How do you get a small protein to settle against a row of helices whose exposed side chains are largely greasy? This site on Trafficking protein particle complex subunit 6B, from Eucestoda, presents methionines, leucines, isoleucines and aromatic rings, with charged and polar groups among them. A binder has to match that uneven surface without leaving polar atoms cut off from both water and a partner.

The target sequence is: MAMHLIENMGCRIGQRSIERLTKNSPRFTSEIEIVKFICRGYWSHLFQKDINTLKTNNADVYVLIDTDFPYLARIEPSQLYNPNVEMILAFACGLLRGGLSSLGVSCIVNAEIPRIPTCNFAVCC

The starting minibinder, 63 residues long, is: MSKEKALKVAEVLVEGYKKEKFKGMSKEELRKYVNEKTGYKFKPNDYMINALIAMILIGIRLL

Predicted structure:
């Protein structure tokens, strides 16, 4: 399926991008520190803004909320299920999965749009 | 966009990425590349294809 192809490309790009970003950085000491870096350092590196809110169930699930995701800004609500929107989300999920994977966090990432232009990324470790 | 159209676009993008075709390309050049390889006619103001292309190019530029 197209979404899997795009997500895997995002994953490879994300892996290489975070490896370059962090090659001279100290090691992270915990999973939450890695996720916090994803929310700020990595997201800023990619999109020139931070994740707005990080939520967790204090176990293996994190929700990264971007309340103004730049690539959703002009999408009409009637377009939410358009395959092109799905590809945008799939690529972003790939970038997250690849970045997390390179820092030692194996995860599944899913995205939803509760309202345009907000994107919620559910990270399940 | 139809699911068939989305699959063809995805295949072209993945193949081009693997062959390192996109380094140094502008958004306009990548859109034209997609049109050439798929046979589709995505216009310069097609926000949805432009958003996907922009994300990919940002990721590549950071490599």
């Amino acid at each position: 399926m197209a979404m899997h192809l795009i997500e895997n490309m995002g994953c490879r790009i994300g892996q290489r991008s975070i490896e370059r970003l962090t090659k001279n950085s100290p090691r992270f000491t915990s999973e939450i520190e890695i996720v916090k870096f994803i929310c700020r350092g990595y997201w800023s590196h990619l999109f020139q803004k931070d994740i707005n809110t990080l939520k967790t169930n204090n176990a293996d699930v994190y929700v990264l909320i971007d309340t103004d995701f730049p690539y959703l800004a002009r999408i009409e609500p009637s377009q939410l299920y358009n395959p092109n929107v799905e590809m945008i989300l799939a690529f972003a999920c790939g970038l997250l999965r690849g970045g997390l994977s390179s820092l030692g966090v194996s995860c599944i990432v899913n995205a939803e749009i509760p309202r345009i232009p907000t994107c919620n990324f559910a990270v399940c470790c | 966009m139809s699911k068939e159209k989305a699959l063809k676009v995805a295949e072209v993008l993945v193949e081009g990425y693997k062959k390192e075709k996109f380094k140094g390309m502008s958004k306009e050049e990548l859109r034209k590349y997609v049109n050439e390889k798929t046979g589709y006619k995505f216009k310069p103001n097609d926000y949805m294809i432009n958003a996907l292309i922009a994300m990919i190019l940002i990721g590549i530029r950071l490599l």

All structures here are computed, and the effect of each change is inferred from the modelled interface rather than measured. Each design is compared with the parent sequence, meaning the best one so far, and replacements are always in the binder, which meets the target mainly through its first and third helices.

Q: What does A to K at position 54, in the third helix, do?

A: It is predicted to weaken binding. The alanine only grazes target Y71, whereas the lysine lies against it. The added contact may not repay the cost of bringing a charge to a largely nonpolar surface.

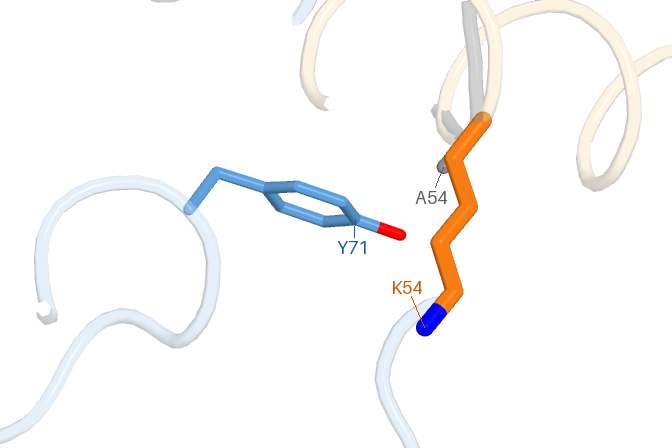
A to K at position 54 beside target Y71, with the old side chain in gray, the new one in orange and the target in blue. Here and below, any dashes link polar atoms that lie close in one sampled model; only those that persist from model to model count as bonds in the text.

Q: And A to R at position 54?

A: This design is expected to be a much weaker binder. It cannot be placed reliably on the target, so there are no new contacts to read. Together, lysine and arginine suggest that a long, positive side chain is a poor fit beside target Y71.

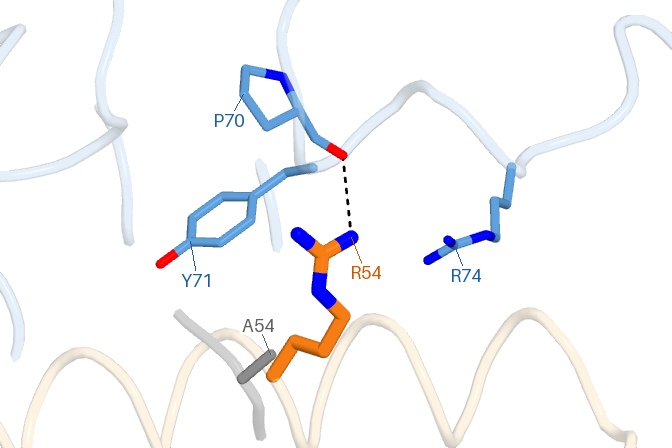
A to R at position 54, with target P70, Y71 and R74.

Q: What comes of Y to S at position 47, in the third helix?

A: The replacement is predicted to destabilize the complex severely. The tyrosine rests against target R74 and I75 and hydrogen-bonds to the backbone of target P70. Serine is probably too short to do either job, and no dependable arrangement emerges.

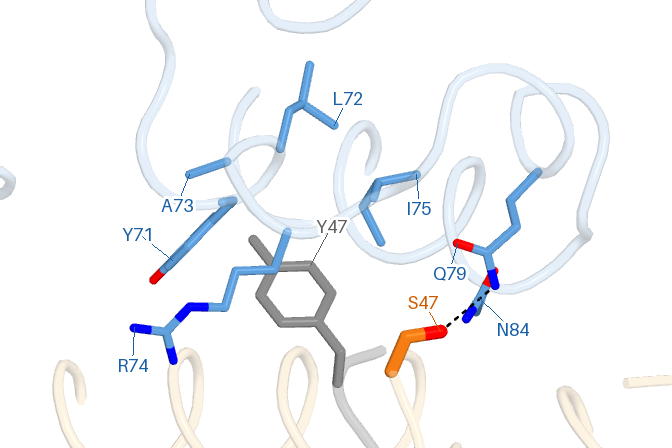
Y to S at position 47, with target residues including Y71, R74 and I75.

Q: How about Y to F at position 17, in the first helix?

A: This is predicted to strengthen binding, and F17 enters the parent sequence. The ring keeps target M9 and I13 and adds target R12, while binder M55 trades target A92 for F69. Without its hydroxyl, the ring may sit more comfortably among these carbon-rich side chains.

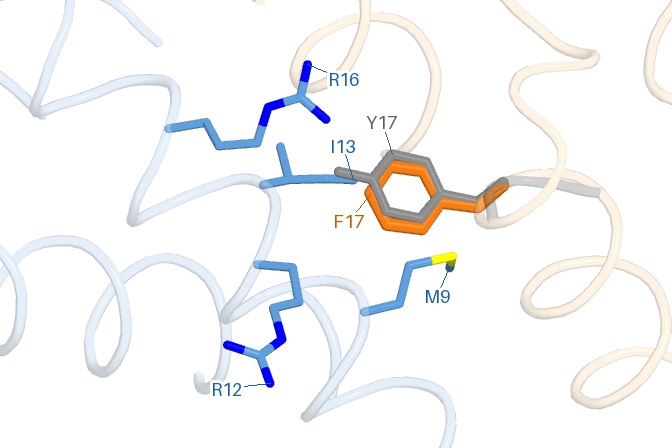
Y to F at position 17, with target M9, R12, I13 and R16.

Q: What if A to E at position 10, in the first helix, comes with L to M at position 62, at the end of the third?

A: The pair is predicted to weaken binding greatly. In the parent sequence, A10 nestles among target A2, L5 and I6, and L62 meets target H45 and L46. A charge in the alanine's nonpolar niche is the likelier problem, but the design has no trustworthy placement and neither replacement is tested alone.

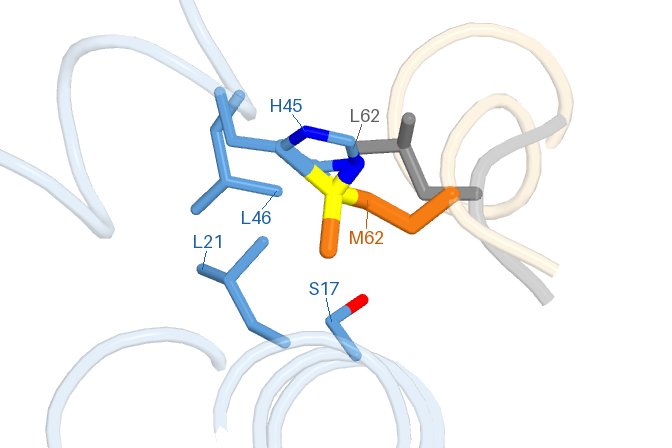
L to M at position 62, with target S17, L21, H45 and L46.

Q: How do A to M at position 51, in the third helix, and L to F at position 63, the C-terminus, fare?

A: A far weaker binder is expected. Binder A51 sits against target Y71, while L63 touches target I13, R16 and S17 and makes a backbone hydrogen bond with target R20. Both replacements add bulk, so crowding is plausible, though the new complex is too uncertain to show it.

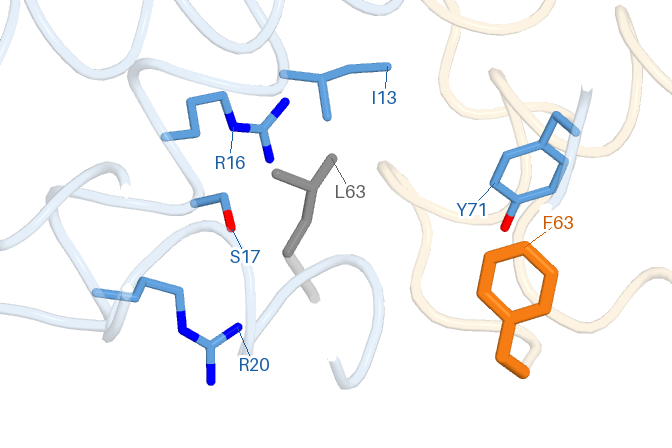
L to F at position 63, laid onto the parent's pose, with target I13, R16, S17, R20 and Y71.

Q: What about L to E at position 7, in the first helix, with M to F at position 48, in the third?

A: Together they are predicted to destabilize the complex substantially. Binder E7 keeps target A2 but loses target M1. Binder F48 retains the methionine's neighbours, target I75, Q79, N82, N84 and V85, but drops the backbone hydrogen bond with N84. Binder L52 also loses target I88. The new charge, the stiffer ring or both could be responsible.

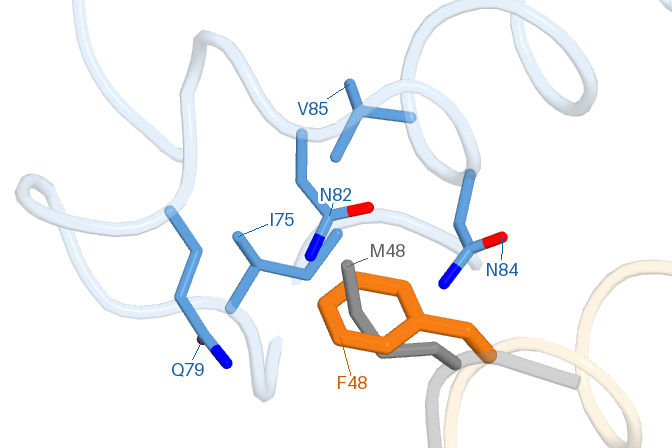
M to F at position 48, with target I75, Q79, N82, N84 and V85.

Q: What follows from M to H at position 55, midway along the third helix?

A: Binding is predicted to weaken sharply. Methionine reaches into a cluster of target F47, F69, Y71, I88 and F91. Histidine keeps only F47 and Y71, adding a hydrogen bond to the latter. That bond apparently cannot make up for a flexible, nonpolar chain filling the pocket.

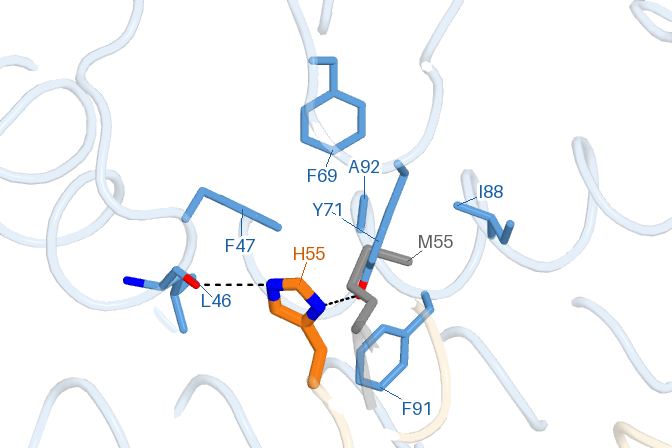
M to H at position 55, with target residues including F47, F69, Y71, I88 and F91.

Q: What do L to Y at position 62 and L to F at position 63 do together?

A: Predicted binding is about unchanged, so the parent sequence stays. Binder Y62 keeps target H45, loses L46 and gains a backbone hydrogen bond with R20. Binder F63 keeps target I13 and R16 but gives up S17 and its own bond with R20. Since F63 is tolerated here, suspicion in its earlier pairing shifts toward methionine at position 51.

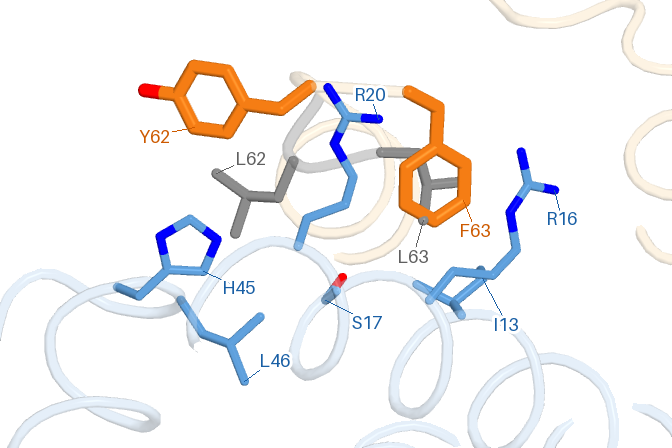
L to Y at position 62 and L to F at position 63, with target I13, R16, S17, R20, H45 and L46.

Q: How does F to I at position 17 turn out?

A: It is expected to give a much weaker binder, with no credible position on the target. Being hydrophobic seems insufficient here: short, branched isoleucine probably cannot span target M9, R12 and I13 as the flat ring does.

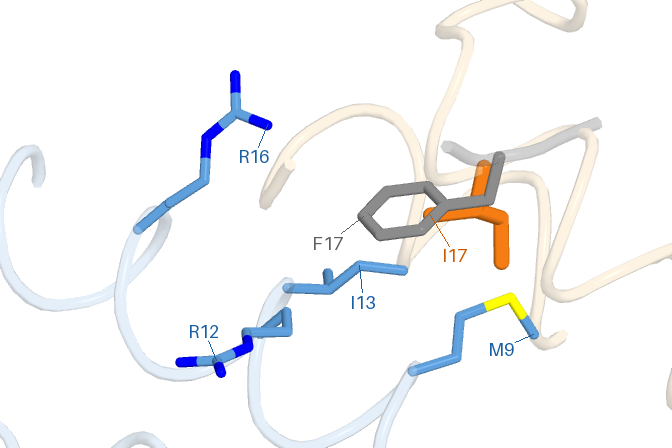
F to I at position 17, laid onto the parent's pose, with target M9, R12, I13 and R16.

Q: What happens with M to F at position 1, in the N-terminal loop?

A: The change is predicted to destabilize the complex. The methionine touches target N84 and M87, and phenylalanine keeps both while adding target N82 and P83. The contacts do not explain the result, a reminder that touching more residues need not mean fitting better.

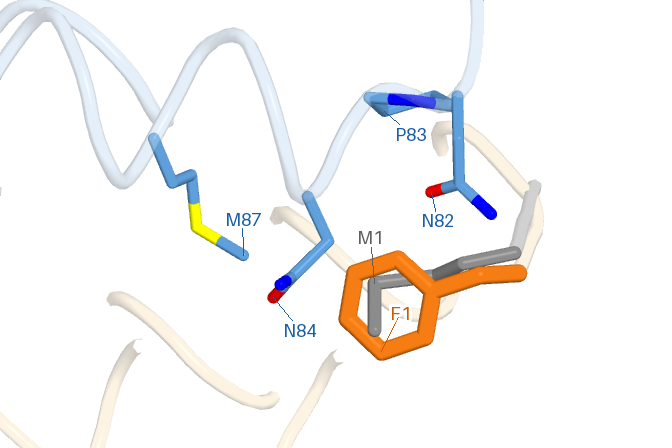
M to F at position 1, with target N82, P83, N84 and M87.

Q: And M to Y at position 1, combined with L to K at position 7?

A: This design is predicted to weaken binding by a wide margin. Binder Y1 reaches target N82 and P83 and hydrogen-bonds to N84, but leaves M87. Binder K7 loses target M1, just as glutamate does, and binder A10 loses target L5. Poorer nonpolar packing is a reasonable explanation, though the blame cannot be divided.

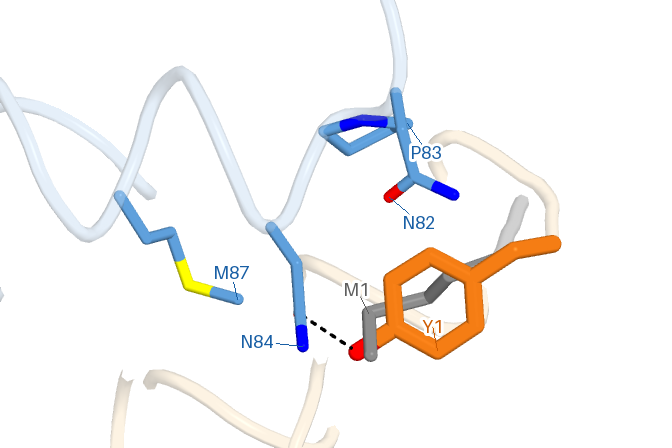
M to Y at position 1, with target N82, P83, N84 and M87.

Q: What about S to T at position 2 and K to R at position 3, where the first helix begins?

A: These are predicted to stabilize the complex, and both join the parent sequence. Binder T2, like the serine, only brushes target P83. Binder R3 settles against that proline, which lysine hardly reaches, and forms a salt bridge with target E86. Arginine makes the visible difference, but its effect is not separated from threonine's.

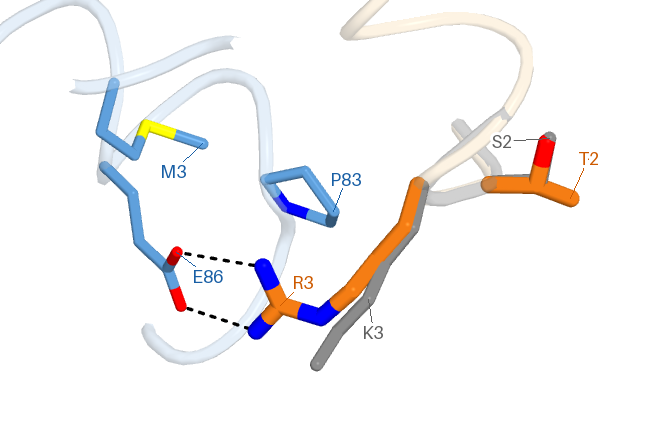
S to T at position 2 and K to R at position 3, with target M3, P83 and E86.

Q: On this new parent sequence, what does M to H at position 55 do?

A: Again, a far weaker binder is expected. Of the methionine's partners, histidine retains only target Y71, now without a hydrogen bond. Binder M1 and A6 also lose target M87, suggesting that a mismatch in this pocket disturbs the seating of the first helix.

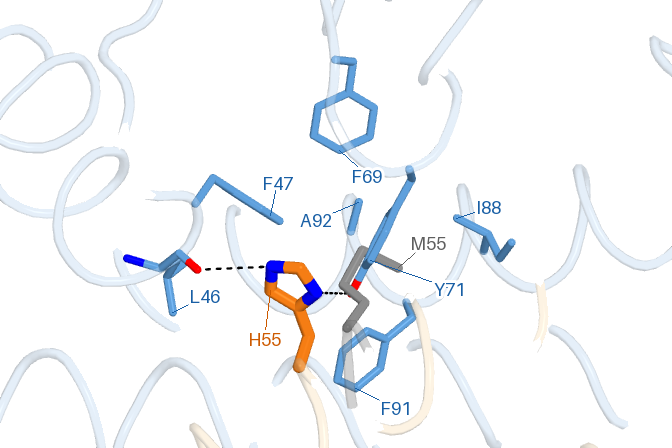
M to H at position 55, with target residues including F47, F69, Y71 and F91.

Q: How does F to Y at position 17 fare alongside I to M at position 60, in the third helix?

A: The combination is predicted to destabilize the complex greatly. Tyrosine keeps target M9 and I13 but loses R12, while either residue at position 60 merely skims target I13. This agrees with the earlier preference for phenylalanine, although binder M60 may contribute to the drop.

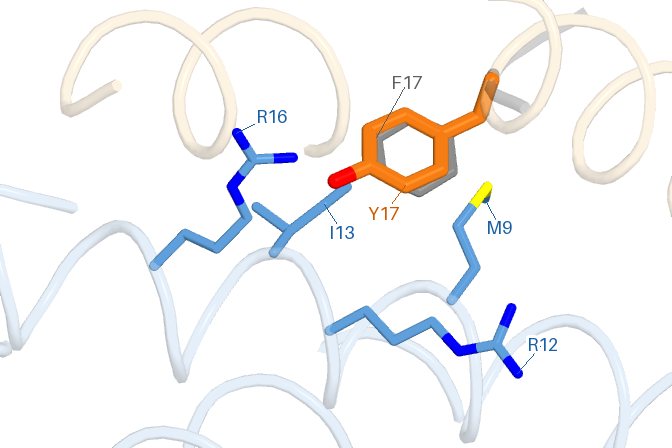
F to Y at position 17, with target M9, R12, I13 and R16.

Q: What results from I to F at position 49, in the third helix, with L to I at position 63?

A: The design is expected to be a stronger binder and becomes the parent sequence. Position 49 goes from a glancing contact with target N84 to a backbone hydrogen bond. Binder I63 preserves the leucine's contacts with target I13, R16, S17 and R20, and binder L13 gains target M9. The new bond does not involve the ring, so a subtle shift in seating may be at work, caused by either replacement.

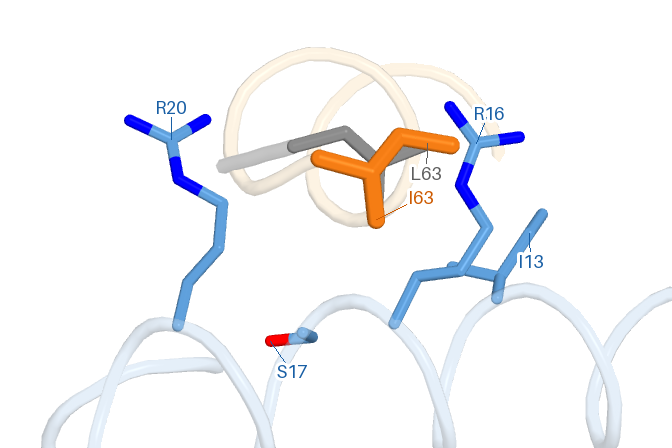
L to I at position 63, with target I13, R16, S17 and R20.

Q: What if R to K at position 3 comes with L to A at position 62?

A: Predicted binding holds roughly level, and neither replacement is kept. Lysine loses the salt bridge with target E86 and most contact with P83. Alanine loses target L46 but keeps H45 and makes backbone hydrogen bonds with S17 and H45. Either gains offset losses, or the salt bridge matters less than it appears to.

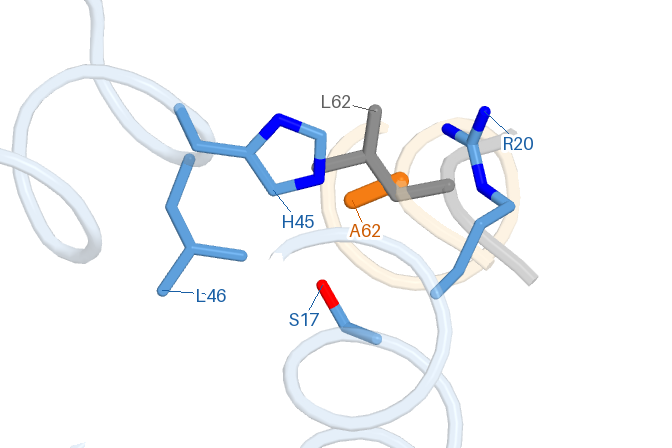
L to A at position 62, with target S17, R20, H45 and L46.

Q: What is the effect of Y to K at position 47 plus M to L at position 48?

A: They are predicted to weaken binding drastically. Binder Y47 normally covers target R74 and I75, and M48 lies among target I75, Q79, N82 and N84. Neither new residue holds a consistent contact, and binder R3 loses its salt bridge. Lysine may be repelled by target R74, or, as with serine, the missing ring may be the trouble. Leucine could also contribute.

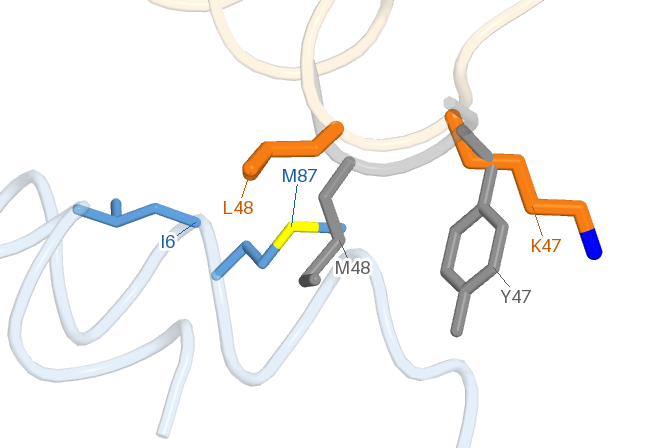
Y to K at position 47 and M to L at position 48, with the old binder laid onto the new pose and target I6 and M87 drawn.

Q: How do A to R at position 54 and M to W at position 55 work out?

A: A large destabilization of the complex is predicted, and the binder's placement becomes uncertain. Tryptophan may be too big for the methionine's pocket around target F47, Y71 and F91. However, R54 alone does badly in an earlier parent sequence, so this design says little about tryptophan itself.

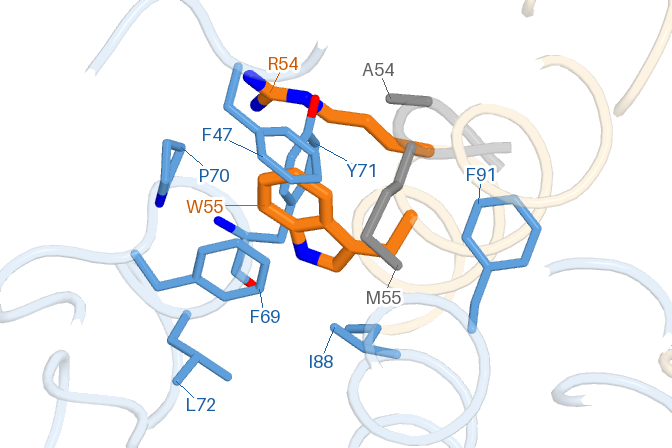
A to R at position 54 and M to W at position 55, laid onto the parent's pose, with target residues including F47, F69, Y71 and F91.

The best design overall carries S to T at position 2, K to R at position 3, Y to F at position 17, I to F at position 49 and L to I at position 63. It is expected to be a much stronger binder than the start, and its interface is modelled with confidence.

Its sequence is: MTREKALKVAEVLVEGFKKEKFKGMSKEELRKYVNEKTGYKFKPNDYMFNALIAMILIGIRLI

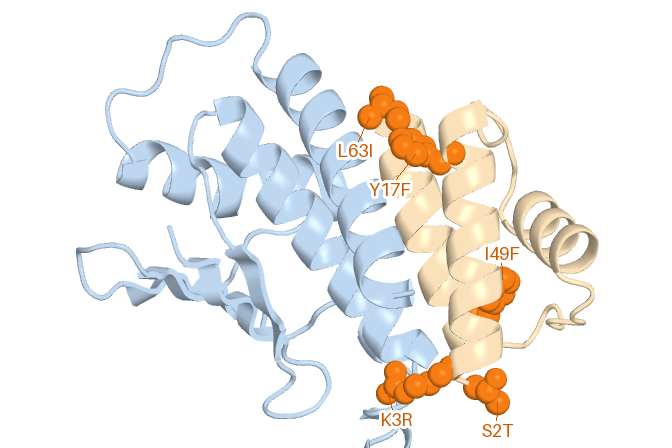
The whole final complex, with the target in pale blue, the binder in pale orange and side chains that differ from the start as orange spheres.

For this target, the predictions favor a closely fitted, mostly nonpolar face across two helices. On the binder's third helix, that means flexible methionine at position 55 for the target's aromatic pocket, tyrosine at 47 against target R74 and I75, and small alanine at 54. On the first helix, position 17 does best with phenylalanine over target M9, R12 and I13, and just ahead of that helix methionine is preferred at position 1. Binder L7, A10, M48 and A51 also look worth keeping, though that evidence comes from paired replacements.

The edges allow more freedom. The predictions favor binder T2 with R3, near target P83 and E86, and binder F49 with I63, each as a pair, while position 62 accepts both larger and smaller residues in some combinations. They argue against long positive side chains at 54, histidine at 55, removing the ring at 17 or 47 and, less certainly, charges at 7 and 10.